# Varying a helical minibinder against a GatB/YqeY domain protein

The target is a GatB/YqeY domain-containing protein from Actinomycetota, and the sequence used here may be just one domain of it.

Target sequence: MDLKNKLQLDMKNALKAASKSDEEKLKLSTLRLLMAEIKNVEIAEKKELSNEEIIEVISRQVKKQKEAIESYNKAERKELAQKEQKEMHILQTYMPAQLTEQEVREVVVSVLKDMGAMGPQDMGKVIKGVMACLKGRADGKMVNELVRELIEKGS

Starting minibinder, 65 residues: NPLGLGDGQIDLLREIARETAQELRHWARRFEETSDGDKAYQAVEQMIETLEQAAQLLELFFEDN

The two are predicted to dock like this:
């Protein structure tokens, strides 16, 4: 399924329900902003984005939203944090199912084995290879931490 | 109300209009602030896409009523 077409269809369906549902109205608003960001990237790069590239756009937005939620919570702005969290959850439904820490660890071990003996100087190369295998199914911060851990363990 | 719309439909139209205006103001500001031709073109294209999306949503809104 073309992810851009699914986003467009879901936006149409949200529009049809939005007059009777605050949840669907928020979904419409959230998807409008995502489609605008996708188009912004397409114009800047002068190409249509693939499904994987769209997932990367979503992932970047989710990261920004996590940071905003943390900031709102520190400032005790619970209503803003709740709204941002609802928007983030809507976007996360378009991302592939997330891998567990153990599943990501297994991918890191496999990449390290395929690449041979790797030291701390190779950490960036290992992370790039792992992220290519994961295809957006894991948090980059978690991947960085696992790669560092496993390189230091003498793998 | 001359269109016979319920309160929820009126609220939806207001939100579409408000968000459309916000995006246009954002990209118009980016256009005015840049001296880079590629960035200026990008801002104009984004304003066009914003207007086209709004038109599509409004067409769908009235076709379903």
């Amino acid at each position: 399924m073309d992810l851009k077409n699914k986003l467009q269809l879901d936006m149409k369906n949200a529009l049809k329900a939005a007059s009777k549902s605050d949840e669907e109205k928020l979904k419409l608003s959230t998807l409008r902003l995502l489609m605008a960001e996708i188009k912004n990237v397409e114009i800047a790069e002068k190409k249509e984005l693939s499904n994987e590239e769209i997932i990367e756009v979503i992932s970047r937005q989710v990261k920004k939203q996590k940071e905003a939620i943390e900031s709102y919570n520190k400032a005790e702005r619970k209503e803003l944090a709740q709204k941002e969290q609802k928007e983030m959850h809507i976007l996360q439904t378009y991302m592939p199912a997330q891998l567990t820490e153990q599943e990501v660890r297994e991918v890191v071990v496999s990449v390290l084995k395929d690449m041979g003996a790797m030291g701390p100087q190779d950490m960036g190369k290992v992370i790039k290879g792992v992220m290519a295998c994961l295809k957006g199914r894991a948090d980059g911060k978690m991947v960085n931490e696992l790669v560092r851990e496993l390189i230091e363990k003498g793998s | 109300n001359p269109l016979g719309l319920g309160d929820g439909q009126i609220d939806l139209l207001r939100e579409i209009a408000r968000e459309t205006a916000q995006e246009l103001r954002h990209w118009a500001r980016r256009f005015e602030e840049t001296s880079d031709g590629d960035k200026a073109y990008q801002a104009v294209e984004q304003m066009i896409e914003t207007l086209e999306q709004a038109a599509q949503l409004l067409e769908l809104f009235f076709e379903d009523n």

The binder lays two helices across a mostly helical, lysine-rich face of the target. Its first helix runs from the target's Ala18 and Ser19 past Lys25, Ser29 and Arg32 to Asn40. Its second comes back from the target's Ile43 and Ala44, passing Lys39 and Arg32 on the way to Lys12, Leu15 and Lys16.

All structures and binding effects here are computed predictions, not measurements. Each variant is built on and compared with the reference, meaning the best design so far.

## E15Q/E23M

This pair of changes is expected to strengthen the complex. On the binder's first helix, Glu15 rests against target Lys25, whereas Gln15 hydrogen-bonds to that residue's backbone. Glu23 only grazes target Leu33, while Met23 settles against it.

Methionine is a more natural neighbor for leucine than a charged carboxylate is, but the changes arrive together, so neither can take the credit. Both carry forward in the new reference.

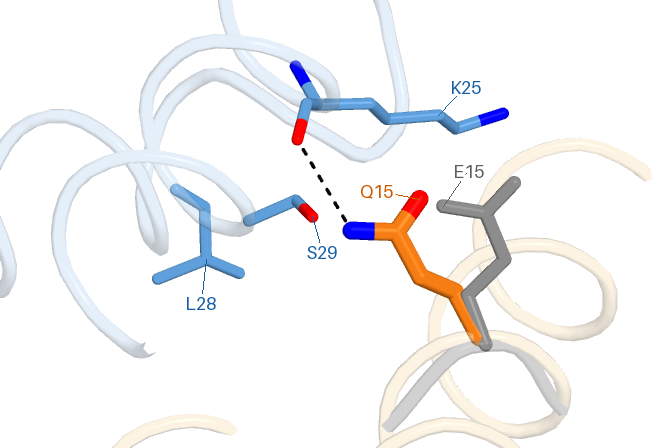
E15Q beside target Lys25, Leu28 and Ser29, with the old side chain in gray, the new one in orange and target residues in blue. These views use one predicted model apiece and draw its polar contacts as dashes; a bond that most other predictions lack is treated as absent in the text.

## Q42K/Q46W

With Q42K/Q46W installed, the design is predicted to be a far poorer binder. On the second helix, position 42 shifts from target Ile43 to Ala44. Gln46 lies against target Asn40 and Ile43 and hydrogen-bonds to the Ala36 backbone, but Trp46 engages only Asn40, through packing and a hydrogen bond.

Both positions thus let go of Ile43. The indole may fit badly, or the added positive charge may be unwelcome on this basic face. Neither change is kept.

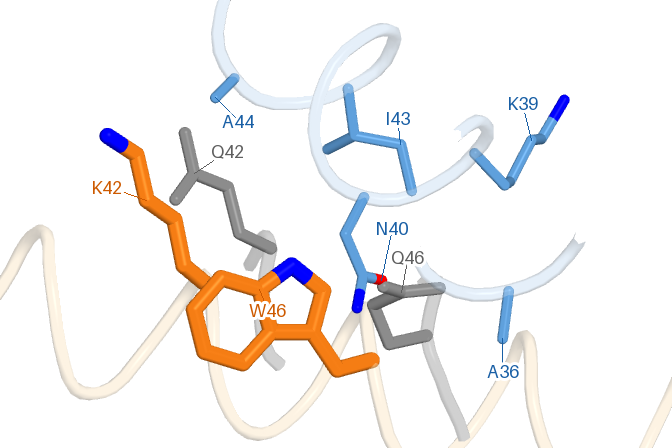
Q42K/Q46W with target Ala36, Lys39, Asn40, Ile43 and Ala44.

## L60W

Predicted affinity rises sharply after L60W. Near the end of the second helix, Leu60 touches target Lys12 and Leu15. Trp60 keeps both, reaches Met11 and adds a backbone hydrogen bond with Lys16. The broad ring probably covers more of the nonpolar surface offered by methionine, leucine and the lysine's carbon chain.

Elsewhere, binder Glu63 gains a salt bridge to target Lys12, binder Leu57 meets Met11 and binder Gln42 meets Ala44. Binder Leu12 and Asp64 lose their packing against target Ser19 and Lys16, respectively. Trp60 joins the reference.

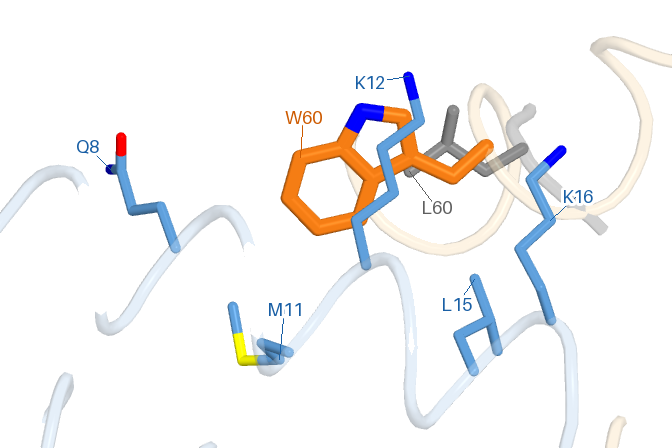
L60W among target Gln8, Met11, Lys12, Leu15 and Lys16.

## L12M

L12M is expected to weaken the complex. Binder Leu12, on the first helix, sits against target Leu15 and Ala18, and methionine retains both while extending to Lys25. The extra contact does not pay off, perhaps because branched leucine fits more snugly and gives up less flexibility on binding. Leu12 stays.

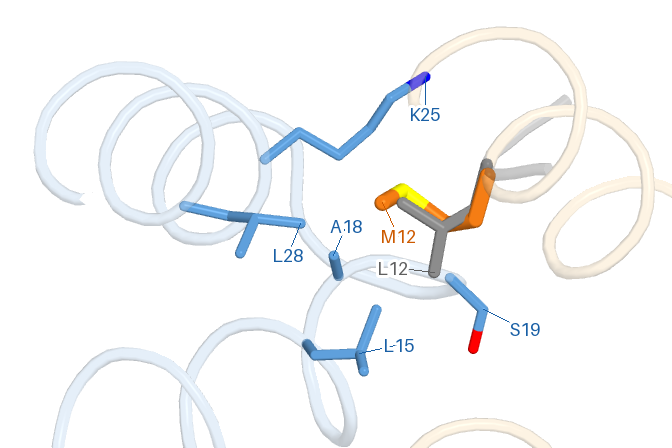
L12M with target Leu15, Ala18, Ser19, Lys25 and Leu28.

## M23Y

With M23Y in place, the model predicts an inferior binder. Both side chains lean on target Leu33, and binder Gln46 even gains a hydrogen bond to target Asn40, so the contacts do not explain the drop. A rigid ring may simply adapt less well to this spot. The reference keeps Met23.

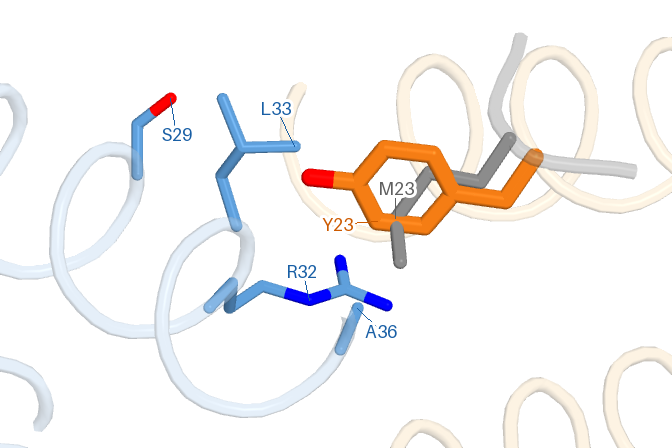
M23Y near target Ser29, Arg32, Leu33 and Ala36.

## D64E

Computed affinity holds about steady after D64E. Near the binder's C-terminus, either acid forms a salt bridge with target Lys16. The flexible lysine can presumably meet a carboxylate at either length, and the change is not carried forward.

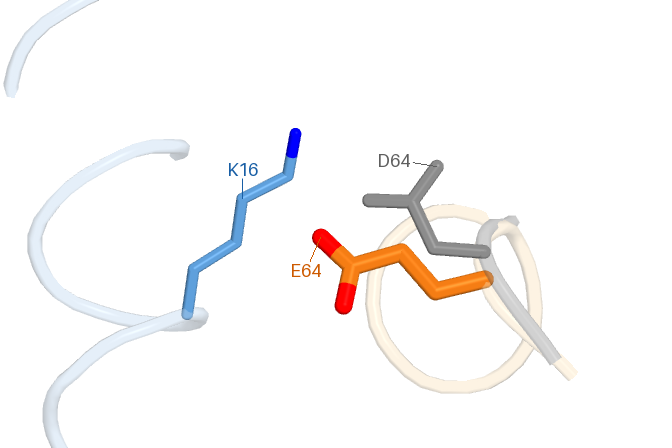
D64E opposite target Lys16.

## W27Q

W27Q is expected to leave the complex about as stable as before. Trp27, on the first helix, rests on target Asn40, while glutamine finds no lasting partner. Binder Gln46 also loses its hold on target Ala36 and Ile43, and binder Trp60 picks up Gln8.

Either the ring at position 27 contributes little, or the shifts offset each other. Trp27 remains.

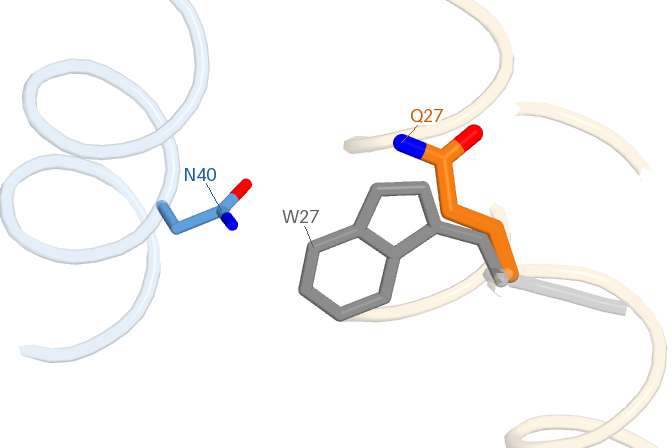
W27Q beside target Asn40.

## L57N

Carrying L57N, the design is predicted to bind less well. Leu57, on the second helix, lies against target Met11 and Arg32. Asparagine instead touches target Leu15 and hydrogen-bonds to Arg32.

That new bond coincides with the loss of those from binder Ile16 and Gln53 to the same arginine. Binder Leu12 also slips off target Leu15, though binder Gln15 and Met23 gain packing on Lys25 and Arg32. A nonpolar side chain here may help hold the arginine where its other partners can reach it. Leu57 is retained.

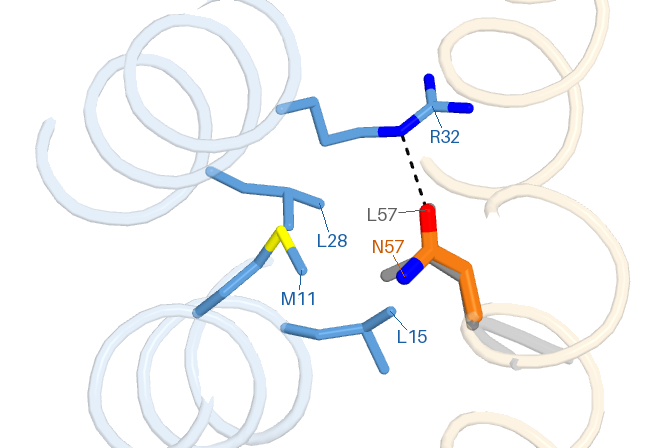
L57N with target Met11, Leu15, Leu28 and Arg32.

## Q9R

Modelled affinity is essentially maintained after Q9R. Early in the first helix, glutamine and arginine both touch Ser19 in a target loop. The added charge finds no salt bridge at this edge of the site, and the reference keeps Gln9.

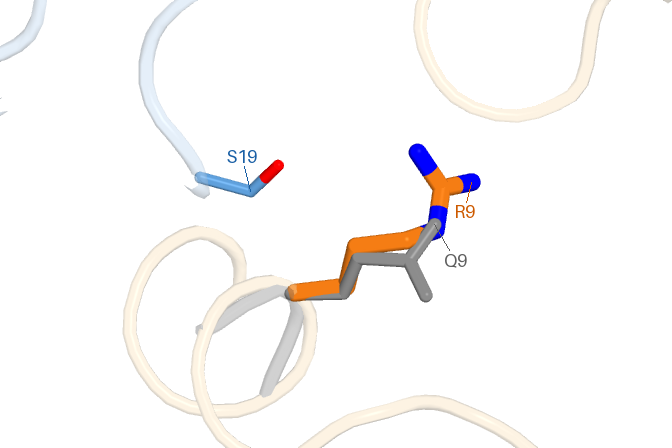
Q9R next to target Ser19.

## Q46M

Q46M is expected to tighten the complex. Methionine gives up glutamine's hydrogen bond to the target's Ala36 backbone, but packs against Ala36 and Lys39 while keeping Asn40 and Ile43. Farther away, binder Gln15 and Trp60 gain packing on target Lys25 and Gln8, and binder Leu57 loses Met11.

This patch seems to value a pliable nonpolar chain over that hydrogen bond. Tryptophan, tried earlier alongside Q42K, reaches much less of it, which suggests that shape matters too. Met46 enters the reference.

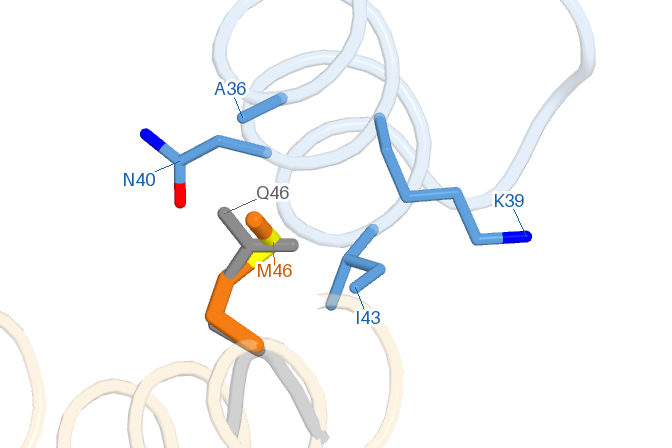
Q46M among target Ala36, Lys39, Asn40 and Ile43.

## E49A

With E49A installed, the binder is predicted to be about equivalent. On the second helix, both Glu49 and Ala49 touch target Lys39. The salt bridge that this glutamate makes in the starting design is already absent from the reference, which may be why losing the charge costs so little. Glu49 stays.

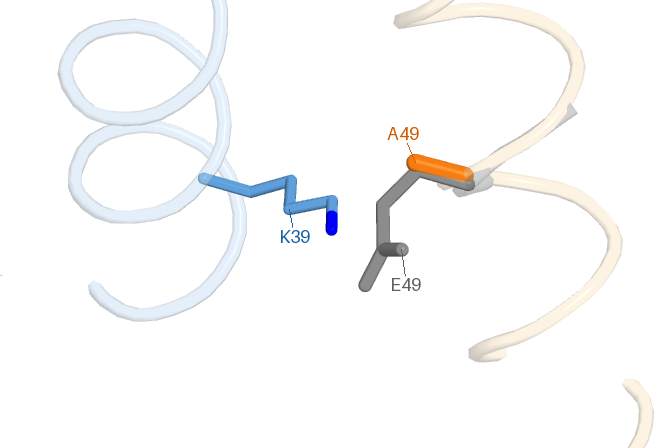
E49A beside target Lys39.

## G8Q/Q15Y

Predicted affinity is little changed by G8Q/Q15Y. On the first helix, Gln8 rests on target Ser19, which glycine scarcely reaches. Tyr15 stays against target Lys25 and replaces glutamine's hydrogen bond to Ser29 with packing.

Binder Glu19 also gains packing on Ser29, while binder Leu12 loses target Leu15. These trades bring no clear benefit, and neither change is adopted.

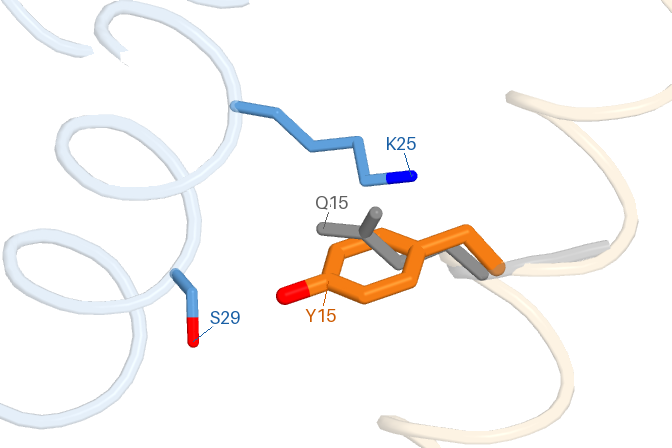
Q15Y with target Lys25 and Ser29.

## W27Y/Q53E

This combination is expected to leave the strength of the complex much the same. Tyr27 only brushes target Ala36 and Asn40, loosening tryptophan's contact with the latter. On the second helix, Glu53 still lies against target Arg32, but swaps glutamine's side-chain and backbone hydrogen bonds with it for a salt bridge.

The pair alone cannot show whether both changes are neutral or their effects cancel. The reference stands.

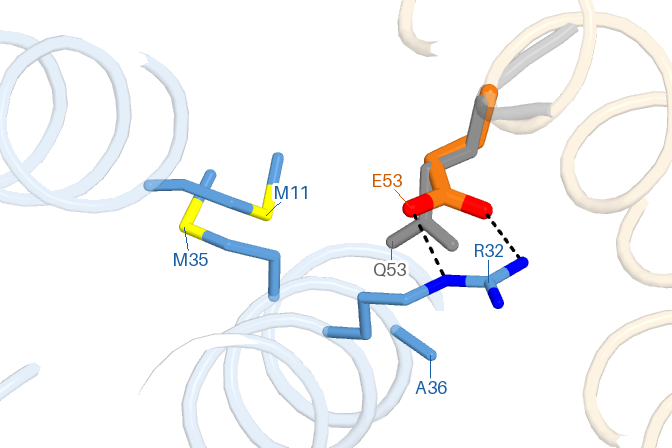
Q53E, from W27Y/Q53E, with target Met11, Arg32, Met35 and Ala36.

## Y41R

With Y41R, the design is modelled as a comparable binder. Neither side chain at this second-helix position makes steady contact with the target, so there is probably little to gain or lose. Tyr41 is kept.

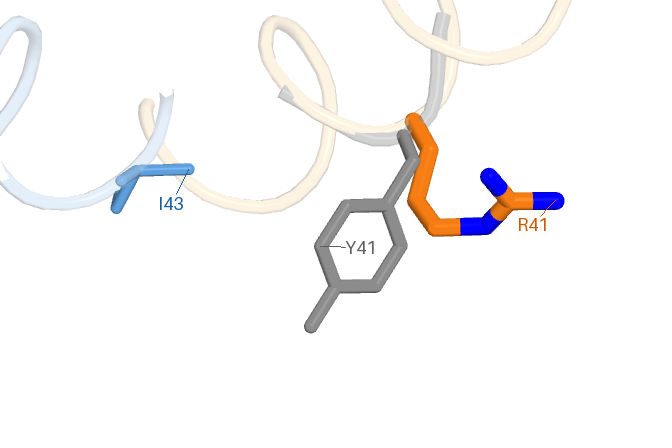
Y41R shown with target Ile43.

## D11E/Q15L

Computed affinity stays about level after D11E/Q15L. On the first helix, Asp11 hardly reaches target Lys25, and Glu11 has no consistent contact. Leu15 keeps the packing against Lys25 but cannot make glutamine's hydrogen bond to Ser29.

Together with the Tyr15 variant, this suggests that the bond is dispensable, although both variants include a second change. The reference is unaltered.

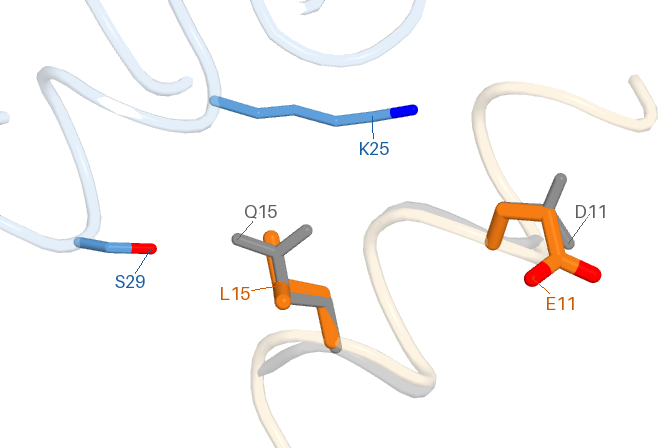
D11E/Q15L near target Lys25 and Ser29.

## Q53E

On its own, Q53E is expected to make little difference to the complex. Glutamate again keeps the packing on target Arg32 and exchanges hydrogen bonds for a salt bridge, while binder Trp60 loses touch with target Gln8.

The arginine appears about equally well served by an amide or a carboxylate, which also implies that W27Y has little effect in the earlier pair. Gln53 remains.

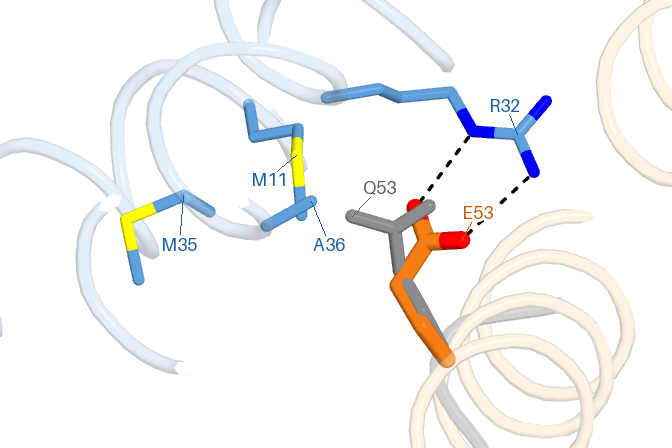
Q53E alone, with target Met11, Arg32, Met35 and Ala36.

## E15Q/E23M/Q46M/L60W: what the target wants

The best design of the series carries E15Q/E23M/Q46M/L60W. It is predicted to bind far better than the start, and its interface is modelled with confidence.

Final sequence: NPLGLGDGQIDLLRQIARETAQMLRHWARRFEETSDGDKAYQAVEMMIETLEQAAQLLEWFFEDN

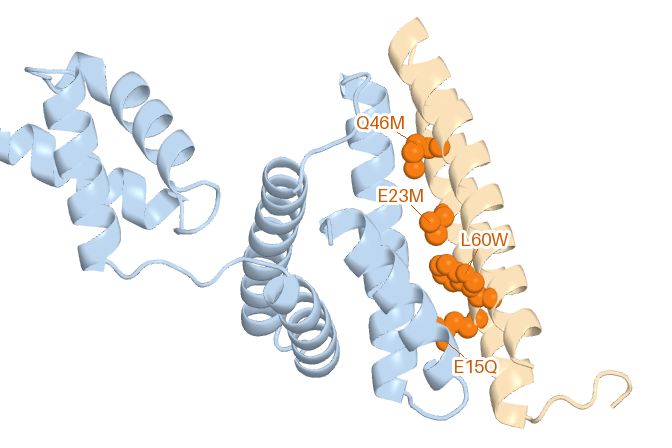
The final complex, with the target in pale blue, the binder in pale orange and the E15Q/E23M/Q46M/L60W side chains as orange spheres.

The predictions favor well-fitted nonpolar side chains around a polar center. The clearest gain comes from tryptophan at binder position 60, spread over target Gln8, Met11, Lys12 and Leu15. Flexible methionine suits position 46, against target Ala36, Lys39, Asn40 and Ile43, and beats tyrosine at position 23, against Leu33. Leucine is preferred to methionine at binder position 12 and to asparagine at 57.

At the center, target Arg32 is held by binder Glu19, Thr20, Gln53 and a backbone hydrogen bond with Ile16. Of these, only position 53 is varied, and it accepts glutamine or glutamate. Binder positions 9, 27, 41, 49 and 64 tolerate the substitutions tried, as do 8, 11 and 15 in paired changes.

The predictions argue against Q42K and Q46W together, and against trading Leu57 for a small polar residue. An extra hydrogen bond or salt bridge is no guarantee of better predicted binding here, and matching each side chain's shape to the nonpolar patch beneath it appears to count for more.